# Substitutions in a minibinder against an NlpE-like protein

The target was an NlpE-like protein from Xanthomarina.

Target sequence: MKHLLLILFTTFNLSLFAQTEKPVGTYEKVFNANNGDVMTWTITLNPDGTFLYRFYRNFQNGIPPEENFYSKGRWRSQKHLVFFSTTENDLDDTHTMNFTNTRARINSKSPRDKSDRIIKTSIVFYDSEISEVKGLELFKETN

Starting binder: SIEERLKKAKKAKVIRNGNTLSAYIDEDGELLFEYNKDTEVFILPKPMSPEILIRMVKIVDKEELQ

Modelled complex:
């Protein structure tokens, strides 16, 4: 009885860790325009289930020219889907965006795809209450 | 004016010529931007609002997914 319960518990834990490791990492996109305007989007998915999102912009005619917008909270995944939440404890003077109901999909090269095609892993926010986030695609950084 | 036209137009018209994407607001087509996939730089014909710039990124993302 006790040995069977221990085996089942251990098996569940191993399965959970394997499922959560694929989305972990930092994803980024950069906008550069010929006039020098820049926007950078970054999201980091941490192994402990936390995330940090940053939207940076530097506009030549901005007042102020440089601005940062942040969100933090938790993420969880189910297969290729990622679900975000922000609670009241996650909000402060710096982290003002609420990512609750933001949903994303991880795009990656299939293990069965044996072609020489380069497919960079990405996260696509297919649903969000934040209009600038909805439809956004960020590409995973290689470290 | 551009923001109002983009809201009404629903979609930008996108033309691909090699590694360059060109996006136009409507059928009589004022150029919104050109984007070069090699340099990853947007060529803007005039200053644009942040909302329009963000939309330009989403237009390119949609074309690259196809």
């Amino acid at each position: 009885m006790k040995h069977l319960l221990l085996i089942l518990f251990t098996t569940f834990n191993l399965s959970l860790f394997a499922q959560t490791e694929k989305p972990v990492g930092t994803y980024e996109k950069v906008f550069n325009a010929n006039n020098g305007d820049v926007m950078t989007w970054t999201i980091t998915l941490n192994p402990d289930g936390t995330f940090l999102y940053r939207f940076y912009r530097n506009f030549q005619n901005g007042i102020p020219p440089e601005e940062n917008f942040y969100s933090k909270g938790r993420w969880r995944s189910q297969k290729h889907l990622v679900f975000f939440s922000t609670t009241e404890n996650d909000l402060d003077d710096t982290h003002t965006m609420n990512f609750t109901n933001t949903r994303a999909r991880i795009n990656s090269k299939s293990p069965r795809d044996k072609s020489d095609r380069i497919i960079k892993t990405s996260i696509v926010f297919y649903d969000s209450e934040i209009s600038e986030v909805k439809g956004l695609e960020l590409f995973k950084e290689t470290n | 004016s551009i923001e109002e036209r983009l809201k009404k137009a629903k979609k930008a018209k996108v033309i691909r010529n090699g590694n360059t994407l060109s996006a136009y607001i409507d059928e009589d087509g004022e150029l919104l931007f050109e984007y070069n996939k090699d340099t990853e730089v947007f060529i803007l014909p005039k200053p644009m609002s942040p909302e329009i710039l963000i939309r330009m990124v989403k237009i390119v993302d949609k074309e690259e997914l196809q």

All structures here were modelled, and every effect on binding is a prediction rather than a measurement.

## Step 1

The binder received asparagine in place of Lys8, a first-helix residue with no steady target contact, and threonine in place of Ile43, which lay against target Asn34 from the fourth strand. The variant's predicted grip was tighter than before, and it became the template.

Asn8 made no lasting contact, and Thr43 still met target Asn34. Binder Val41 and Leu65 gained contacts with target Asn32 and Phe139, respectively. Threonine favors strands and may suit a polar neighbor, but neither substitution was tested alone.

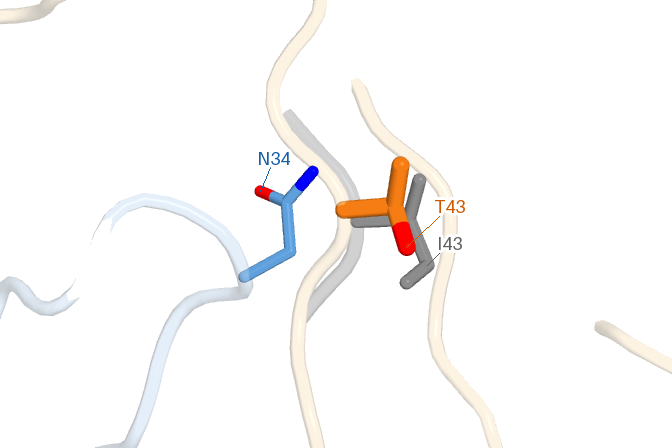
Threonine in place of Ile43 beside target Asn34, with the old side chain gray, the new one orange and target residues blue. Here and below, any dashes link polar atoms that lie close in one sampled model; the description keeps to bonds found in a majority of the models.

## Step 2

The substitutions were asparagine in place of Phe42 and glutamate in place of Pro50. Phe42 had rested on target Phe31 and paired its backbone with target Asn32 and Asn34, while Pro50, in the second helix, touched target Arg57 and Phe59. Predicted affinity fell sharply against the template.

No reliable binding pose emerged. Losing the ring that anchored the paired strand was one plausible cause, though either change could have contributed.

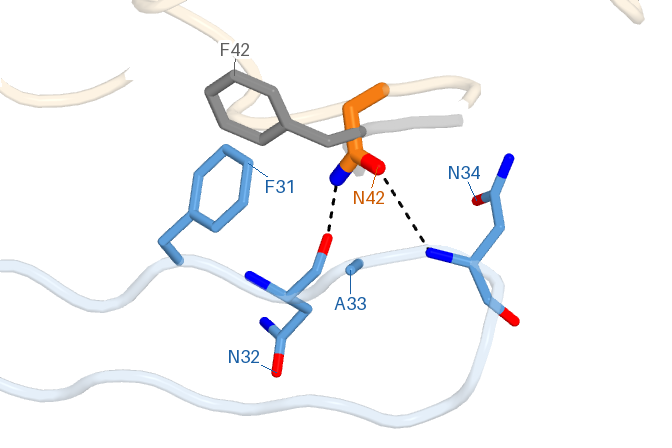
Asparagine in place of Phe42, with target Phe31, Asn32, Ala33 and Asn34.

## Step 3

Lysine went in place of Glu40, which grazed target Asn32, and tyrosine in place of Leu53, which pressed on target Phe31 and Phe59 from the second helix. In the models, the pair appeared to boost binding, and both were carried forward.

Lys40 remained peripheral. Tyr53 kept both aromatic partners, reached target Met39 and hydrogen-bonded to target Asp37. Binder Ile54 lost target Phe55, and binder Leu65 lost target Phe139. A ring with a polar tip probably suited this hydrophobic patch with its acidic rim, although the charge reversal at position 40 may also have helped.

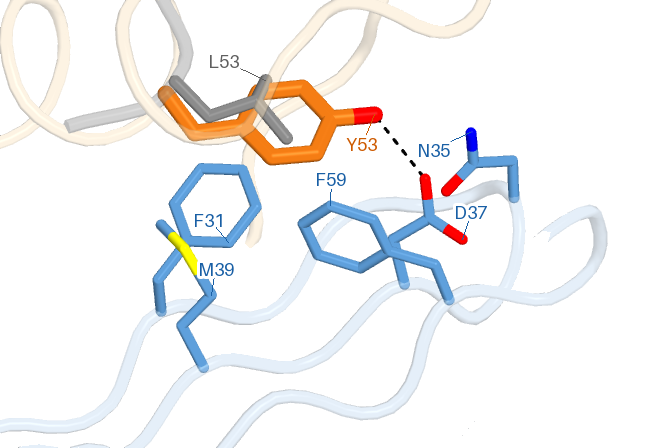
Tyrosine in place of Leu53, with target Phe31, Asp37, Met39 and Phe59.

## Step 4

This step put glutamate in place of Phe42, the strand residue on target Phe31, and valine in place of Ile54, which sat against target Met39, Trp41 and Glu132. The modelled grip was far looser than the template's.

The binder could not be placed with confidence. A carboxylate beside an aromatic ring and a shorter side chain in the helix could each have weakened the hydrophobic packing.

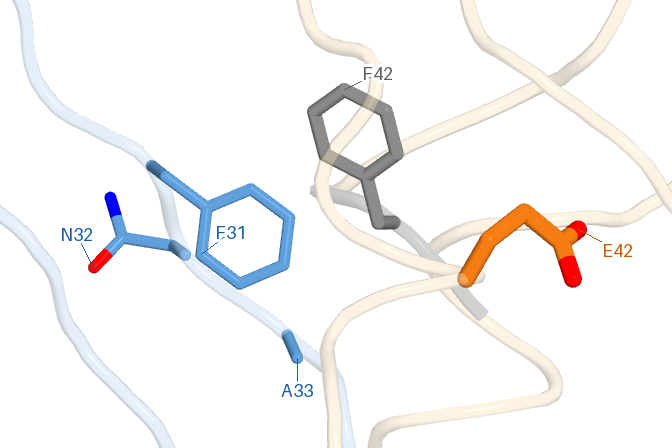
Glutamate in place of Phe42, overlaid on the template's pose, with target Phe31, Asn32 and Ala33.

## Step 5

Isoleucine was tried in place of Phe42, on target Phe31, with serine in place of Leu44, a loop residue that covered target Ala33 and made a backbone hydrogen bond to target Asn34. Computed affinity was greatly diminished.

Ile42 kept the Phe31 contact and the strand pairing. Ser44 kept its hydrogen bond but left target Ala33, which binder Tyr53 now touched. Both new side chains were smaller, so reduced nonpolar burial may have mattered despite the preserved backbone bonds.

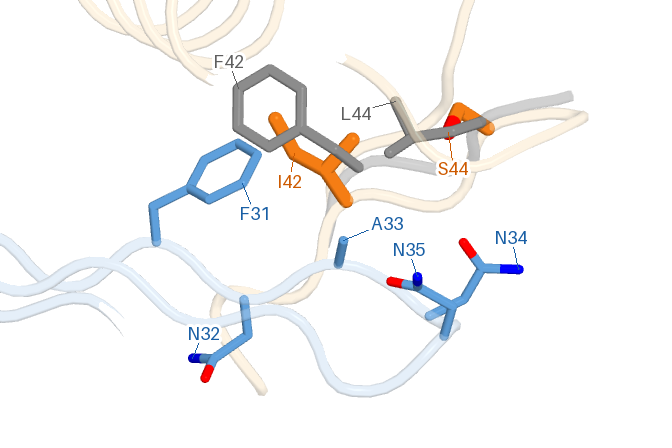
Isoleucine in place of Phe42 and serine in place of Leu44, with target Phe31 through Asn35.

## Step 6

The variant carried glutamate in place of Phe42, glutamine in place of Pro47 and tryptophan in place of Gln66. Phe42 had met target Phe31, loop residue Pro47 had brushed target Asn35, Asp37 and Asn61, and terminal Gln66 had touched target Phe139. The combination was predicted to compromise binding severely.

The pose was uncertain. Glu42, shared with step 4, was the leading suspect, though it was not isolated.

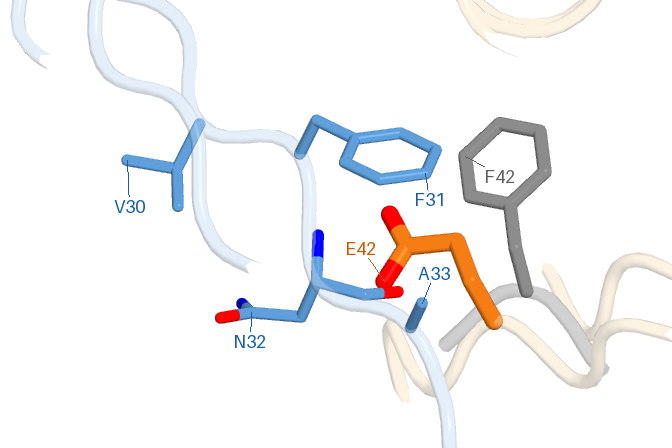
Glutamate in place of Phe42, set on the template's pose, with target Val30 through Ala33.

## Step 7

Glutamine went in place of Pro47, at the interface's edge, histidine in place of Tyr53 and glutamine in place of Lys58. Tyr53 had spanned target Phe31, Asp37, Met39 and Phe59, and Lys58 had touched target Gly135 and hydrogen-bonded to the backbone of target Lys134. The expected grip was much looser.

Modelling gave no dependable complex. Histidine's smaller, more polar ring and the loss of lysine's charge near the target backbone could both have hurt.

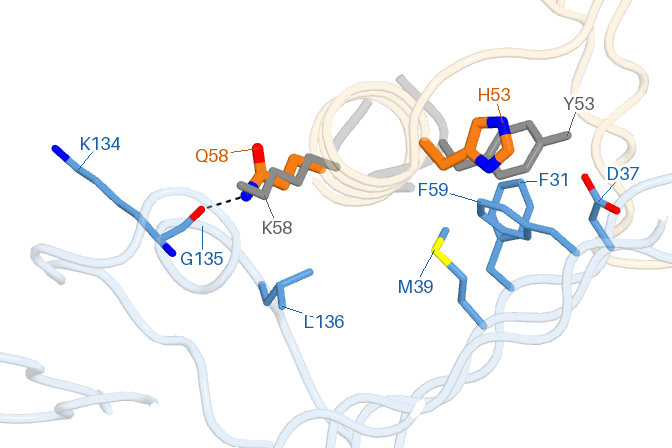
Histidine in place of Tyr53 and glutamine in place of Lys58, with target Phe31, Asp37, Met39, Phe59, Lys134 and Gly135.

## Step 8

The binder received isoleucine in place of Tyr53, threonine in place of Asp61 and serine in place of Gln66. Tyr53 had bridged the target's aromatic patch and Asp37, Asp61 had formed a salt bridge with target Lys29 near the like-charged target Glu137, and Gln66 had met target Phe139. Predicted affinity declined.

Ile53 kept the hydrophobic partners but lost target Asp37. Thr61 hydrogen-bonded to target Lys29 and touched target Glu137 and Phe139, while Ser66 had no steady partner. Binder Pro50 gained target Met39, and binder Ile54 lost target Trp41. The new contacts apparently did not offset the lost ones.

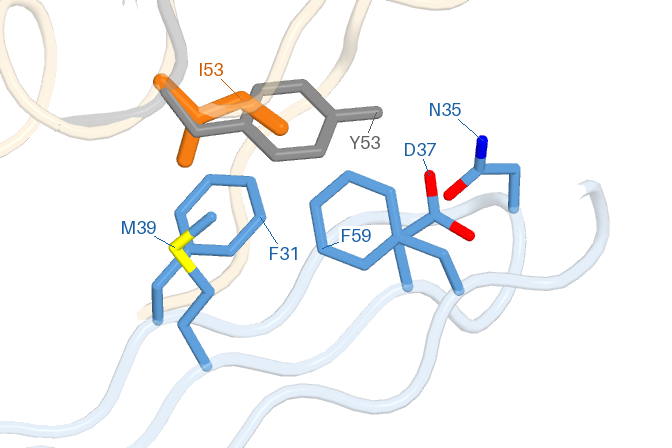
Isoleucine in place of Tyr53, with target Phe31, Asp37, Met39 and Phe59.

## Step 9

This step placed leucine in place of Ile2, which had no steady target contact, arginine in place of Lys40, which skimmed target Asn32, and glutamate in place of Pro50, which leaned on target Arg57 and Phe59. The models indicated stronger binding, and this variant became the template.

Leu2 and Arg40 changed no contacts. Glu50 kept proline's partners, added target Phe55 and formed a salt bridge with target Arg57. That bridge was the likeliest benefit, despite the negative charge of target Glu132 nearby. Glu50's fit here also cast more suspicion on Asn42 in step 2.

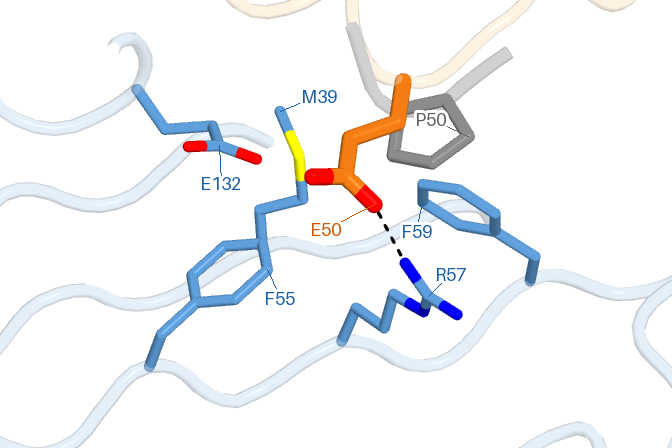
Glutamate in place of Pro50, with target Phe55, Arg57, Phe59 and Glu132.

## Step 10

The substitutions were phenylalanine in place of Pro47, glutamine in place of Glu50 and arginine in place of Tyr53. Pro47 had grazed target Asn35 and Asn61, Glu50 had paired with target Arg57, and Tyr53 had joined the hydrophobic patch to target Asp37. The predicted grip loosened greatly.

Phe47 found no steady partner, and Gln50 reduced the salt bridge to a hydrogen bond. Arg53 formed a salt bridge with target Asp37 but lost target Met39. Binder Leu44 also let go of target Ala33 and Asn34, suggesting that the loop had shifted.

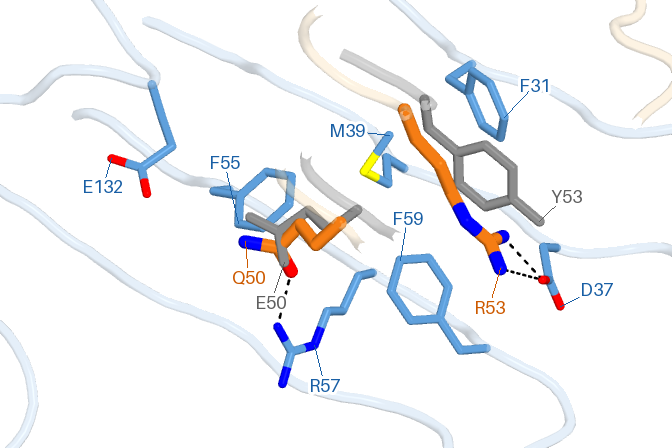
Glutamine in place of Glu50 and arginine in place of Tyr53, with target Phe31, Asp37, Met39, Arg57 and Phe59.

## Step 11

Lysine went in place of Phe42, the partner of target Phe31, and glutamate in place of Asp61, the partner of target Lys29. Modelled affinity dropped far below the template's.

The binder adopted a different pose. Lys42 formed a salt bridge with target Asp37, touched target Phe59 and hydrogen-bonded to the backbone of target Gln60 and Asn61, while binder Glu61 had no steady contact. A charge at position 42 may have disfavored the original strand pairing.

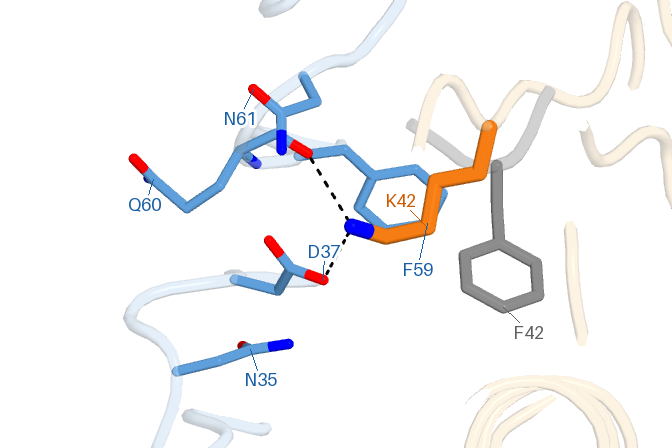
Lysine in place of Phe42, with the template overlaid on the variant's pose, beside target Asp37, Phe59, Gln60 and Asn61.

## Step 12

Glutamate was tried in place of Phe42, on target Phe31, with valine in place of Thr43, on target Asn34. By prediction, the pair badly compromised binding.

No trustworthy pose was found. Valine resembles threonine in shape, and isoleucine had been tolerated there at the start, so Glu42 was the more probable cause.

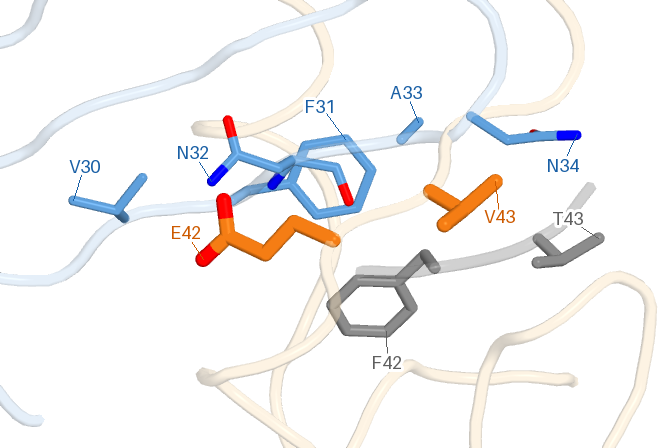
Glutamate in place of Phe42 and valine in place of Thr43, overlaid on the template's pose, with target Val30 through Asn34.

## Step 13

The variant had glutamate in place of Val41, asparagine in place of Pro47 and leucine in place of Tyr53. Val41 had lain along target Asn32, Ala33 and Asn34, Pro47 had brushed target Asn35 and Asn61, and Tyr53 had covered target Phe31, Asp37, Met39 and Phe59. The computed grip was far looser.

Glu41 kept only target Ala33, which binder Phe42 also reached. Asn47 hydrogen-bonded to target Asn35, but Leu53 lost target Asp37 and Met39. Thinner packing on both strand and helix probably outweighed the new bond.

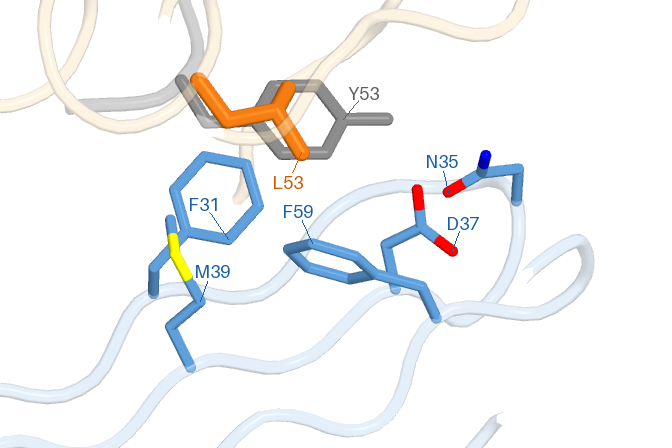
Leucine in place of Tyr53, with target Phe31, Asp37, Met39 and Phe59.

## Step 14

Glutamate went in place of Val41, beside target Asn32 through Asn34, and isoleucine in place of Tyr53, between the target's aromatic patch and Asp37. Predicted affinity was diminished versus the template.

Glu41 again kept only target Ala33, joined by binder Phe42. Ile53 held target Phe31, Met39 and Phe59 but could not hydrogen-bond to target Asp37. The loss was milder than in step 13, perhaps because the Met39 contact or binder Pro47 was retained.

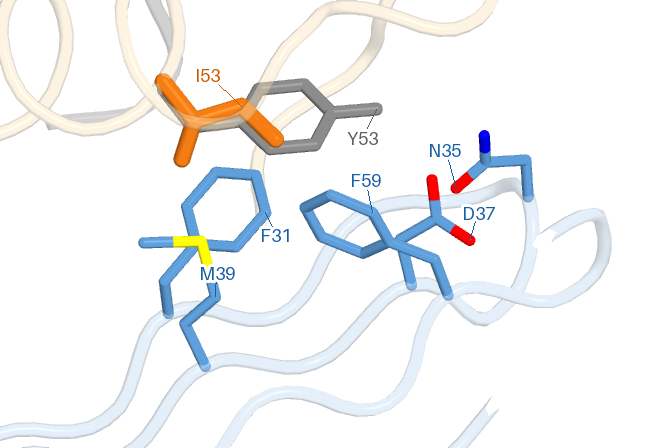
Isoleucine in place of Tyr53, with target Phe31, Asp37, Met39 and Phe59.

## Step 15

The binder received lysine in place of Arg40, tyrosine in place of Thr43 and leucine in place of Ile54. Arg40 had grazed target Asn32, Thr43 had met target Asn34, and Ile54 had nestled against target Met39, Trp41 and Glu132. In the models, binding appeared heavily compromised.

The pose changed: Lys40 made a backbone hydrogen bond to target Asn61, Tyr43 lay on target Ile63, and Leu54 only skimmed target Phe31. Lys40 had served in an earlier template, so tyrosine's bulk or leucine's different branching seemed more likely responsible.

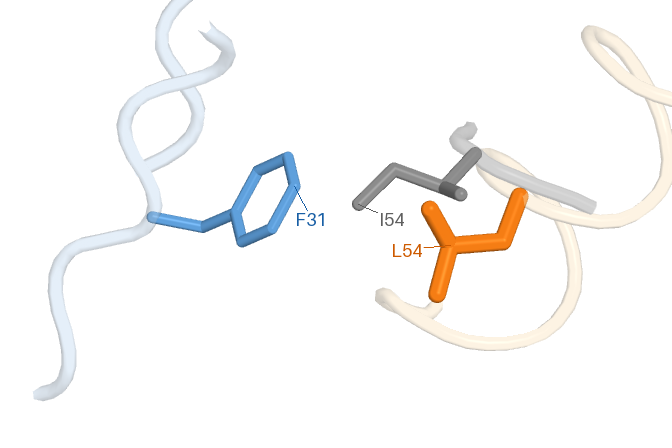
Leucine in place of Ile54, with the template overlaid on the variant's pose, near target Phe31.

## Step 16

Alanine went in place of Arg40, which lightly touched target Asn32, and proline in place of Leu44, which covered target Ala33 and hydrogen-bonded through its backbone to target Asn34. The predicted grip was far looser.

The binder's placement was unresolved. Proline lacks an amide hydrogen and restricts the backbone, so it may have disrupted the bonding beside the paired strand.

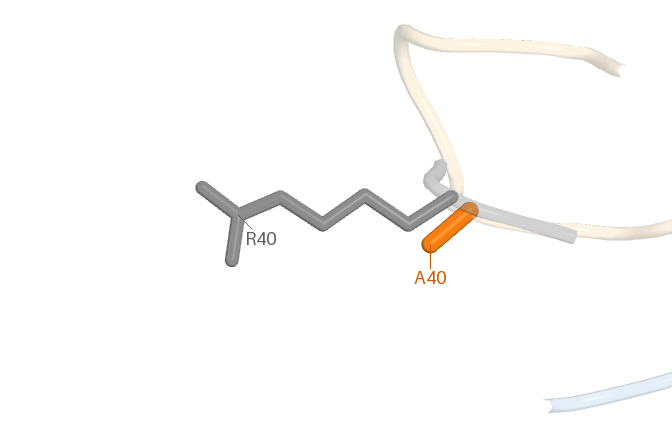
Alanine in place of Arg40, overlaid on the template's pose, with no target residue close enough to be drawn.

## The resulting design

The step 9 template was the best overall, with a confidently modelled interface and far better predicted binding than the start. It carried Leu2, Asn8, Arg40, Thr43, Glu50 and Tyr53.

Final binder: SLEERLKNAKKAKVIRNGNTLSAYIDEDGELLFEYNKDTRVFTLPKPMSEEIYIRMVKIVDKEELQ

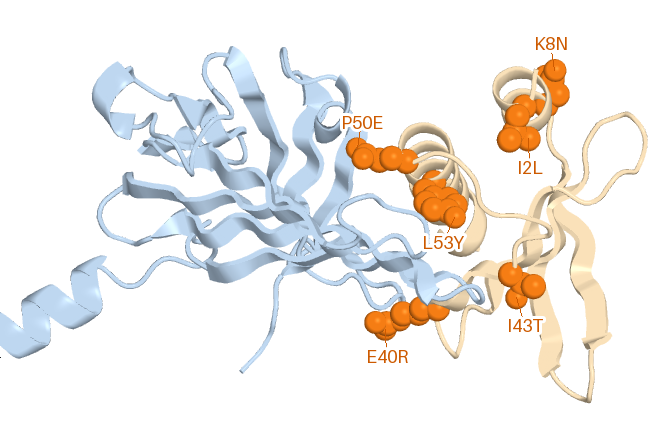
The whole final complex, with the target pale blue, the binder pale orange and side chains that differ from the start as orange spheres.

## What the target wants

The predictions favored a binder strand paired with target Asn32 through Asn34. Phenylalanine at binder position 42, on target Phe31, appeared central, flanked by Val41, a compact Thr43 and a hydrophobic Leu44 with its backbone free to bond.

On the binder's second helix, they favored Tyr53, covering target Phe31, Met39 and Phe59 while bonding to target Asp37, with Ile54 and Val57 against target Trp41. Charges fitted around this core: binder Glu50 with target Arg57, binder Asp61 with target Lys29, and binder Lys58 with the backbone of target Lys134.

Because substitutions always came in groups, individual effects remained inferences. With that caveat, the predictions argued against polar or charged residues at binder position 42, glutamate at 41, serine or proline at 44, replacing Pro47 or Tyr53, and even conservative changes to Ile54.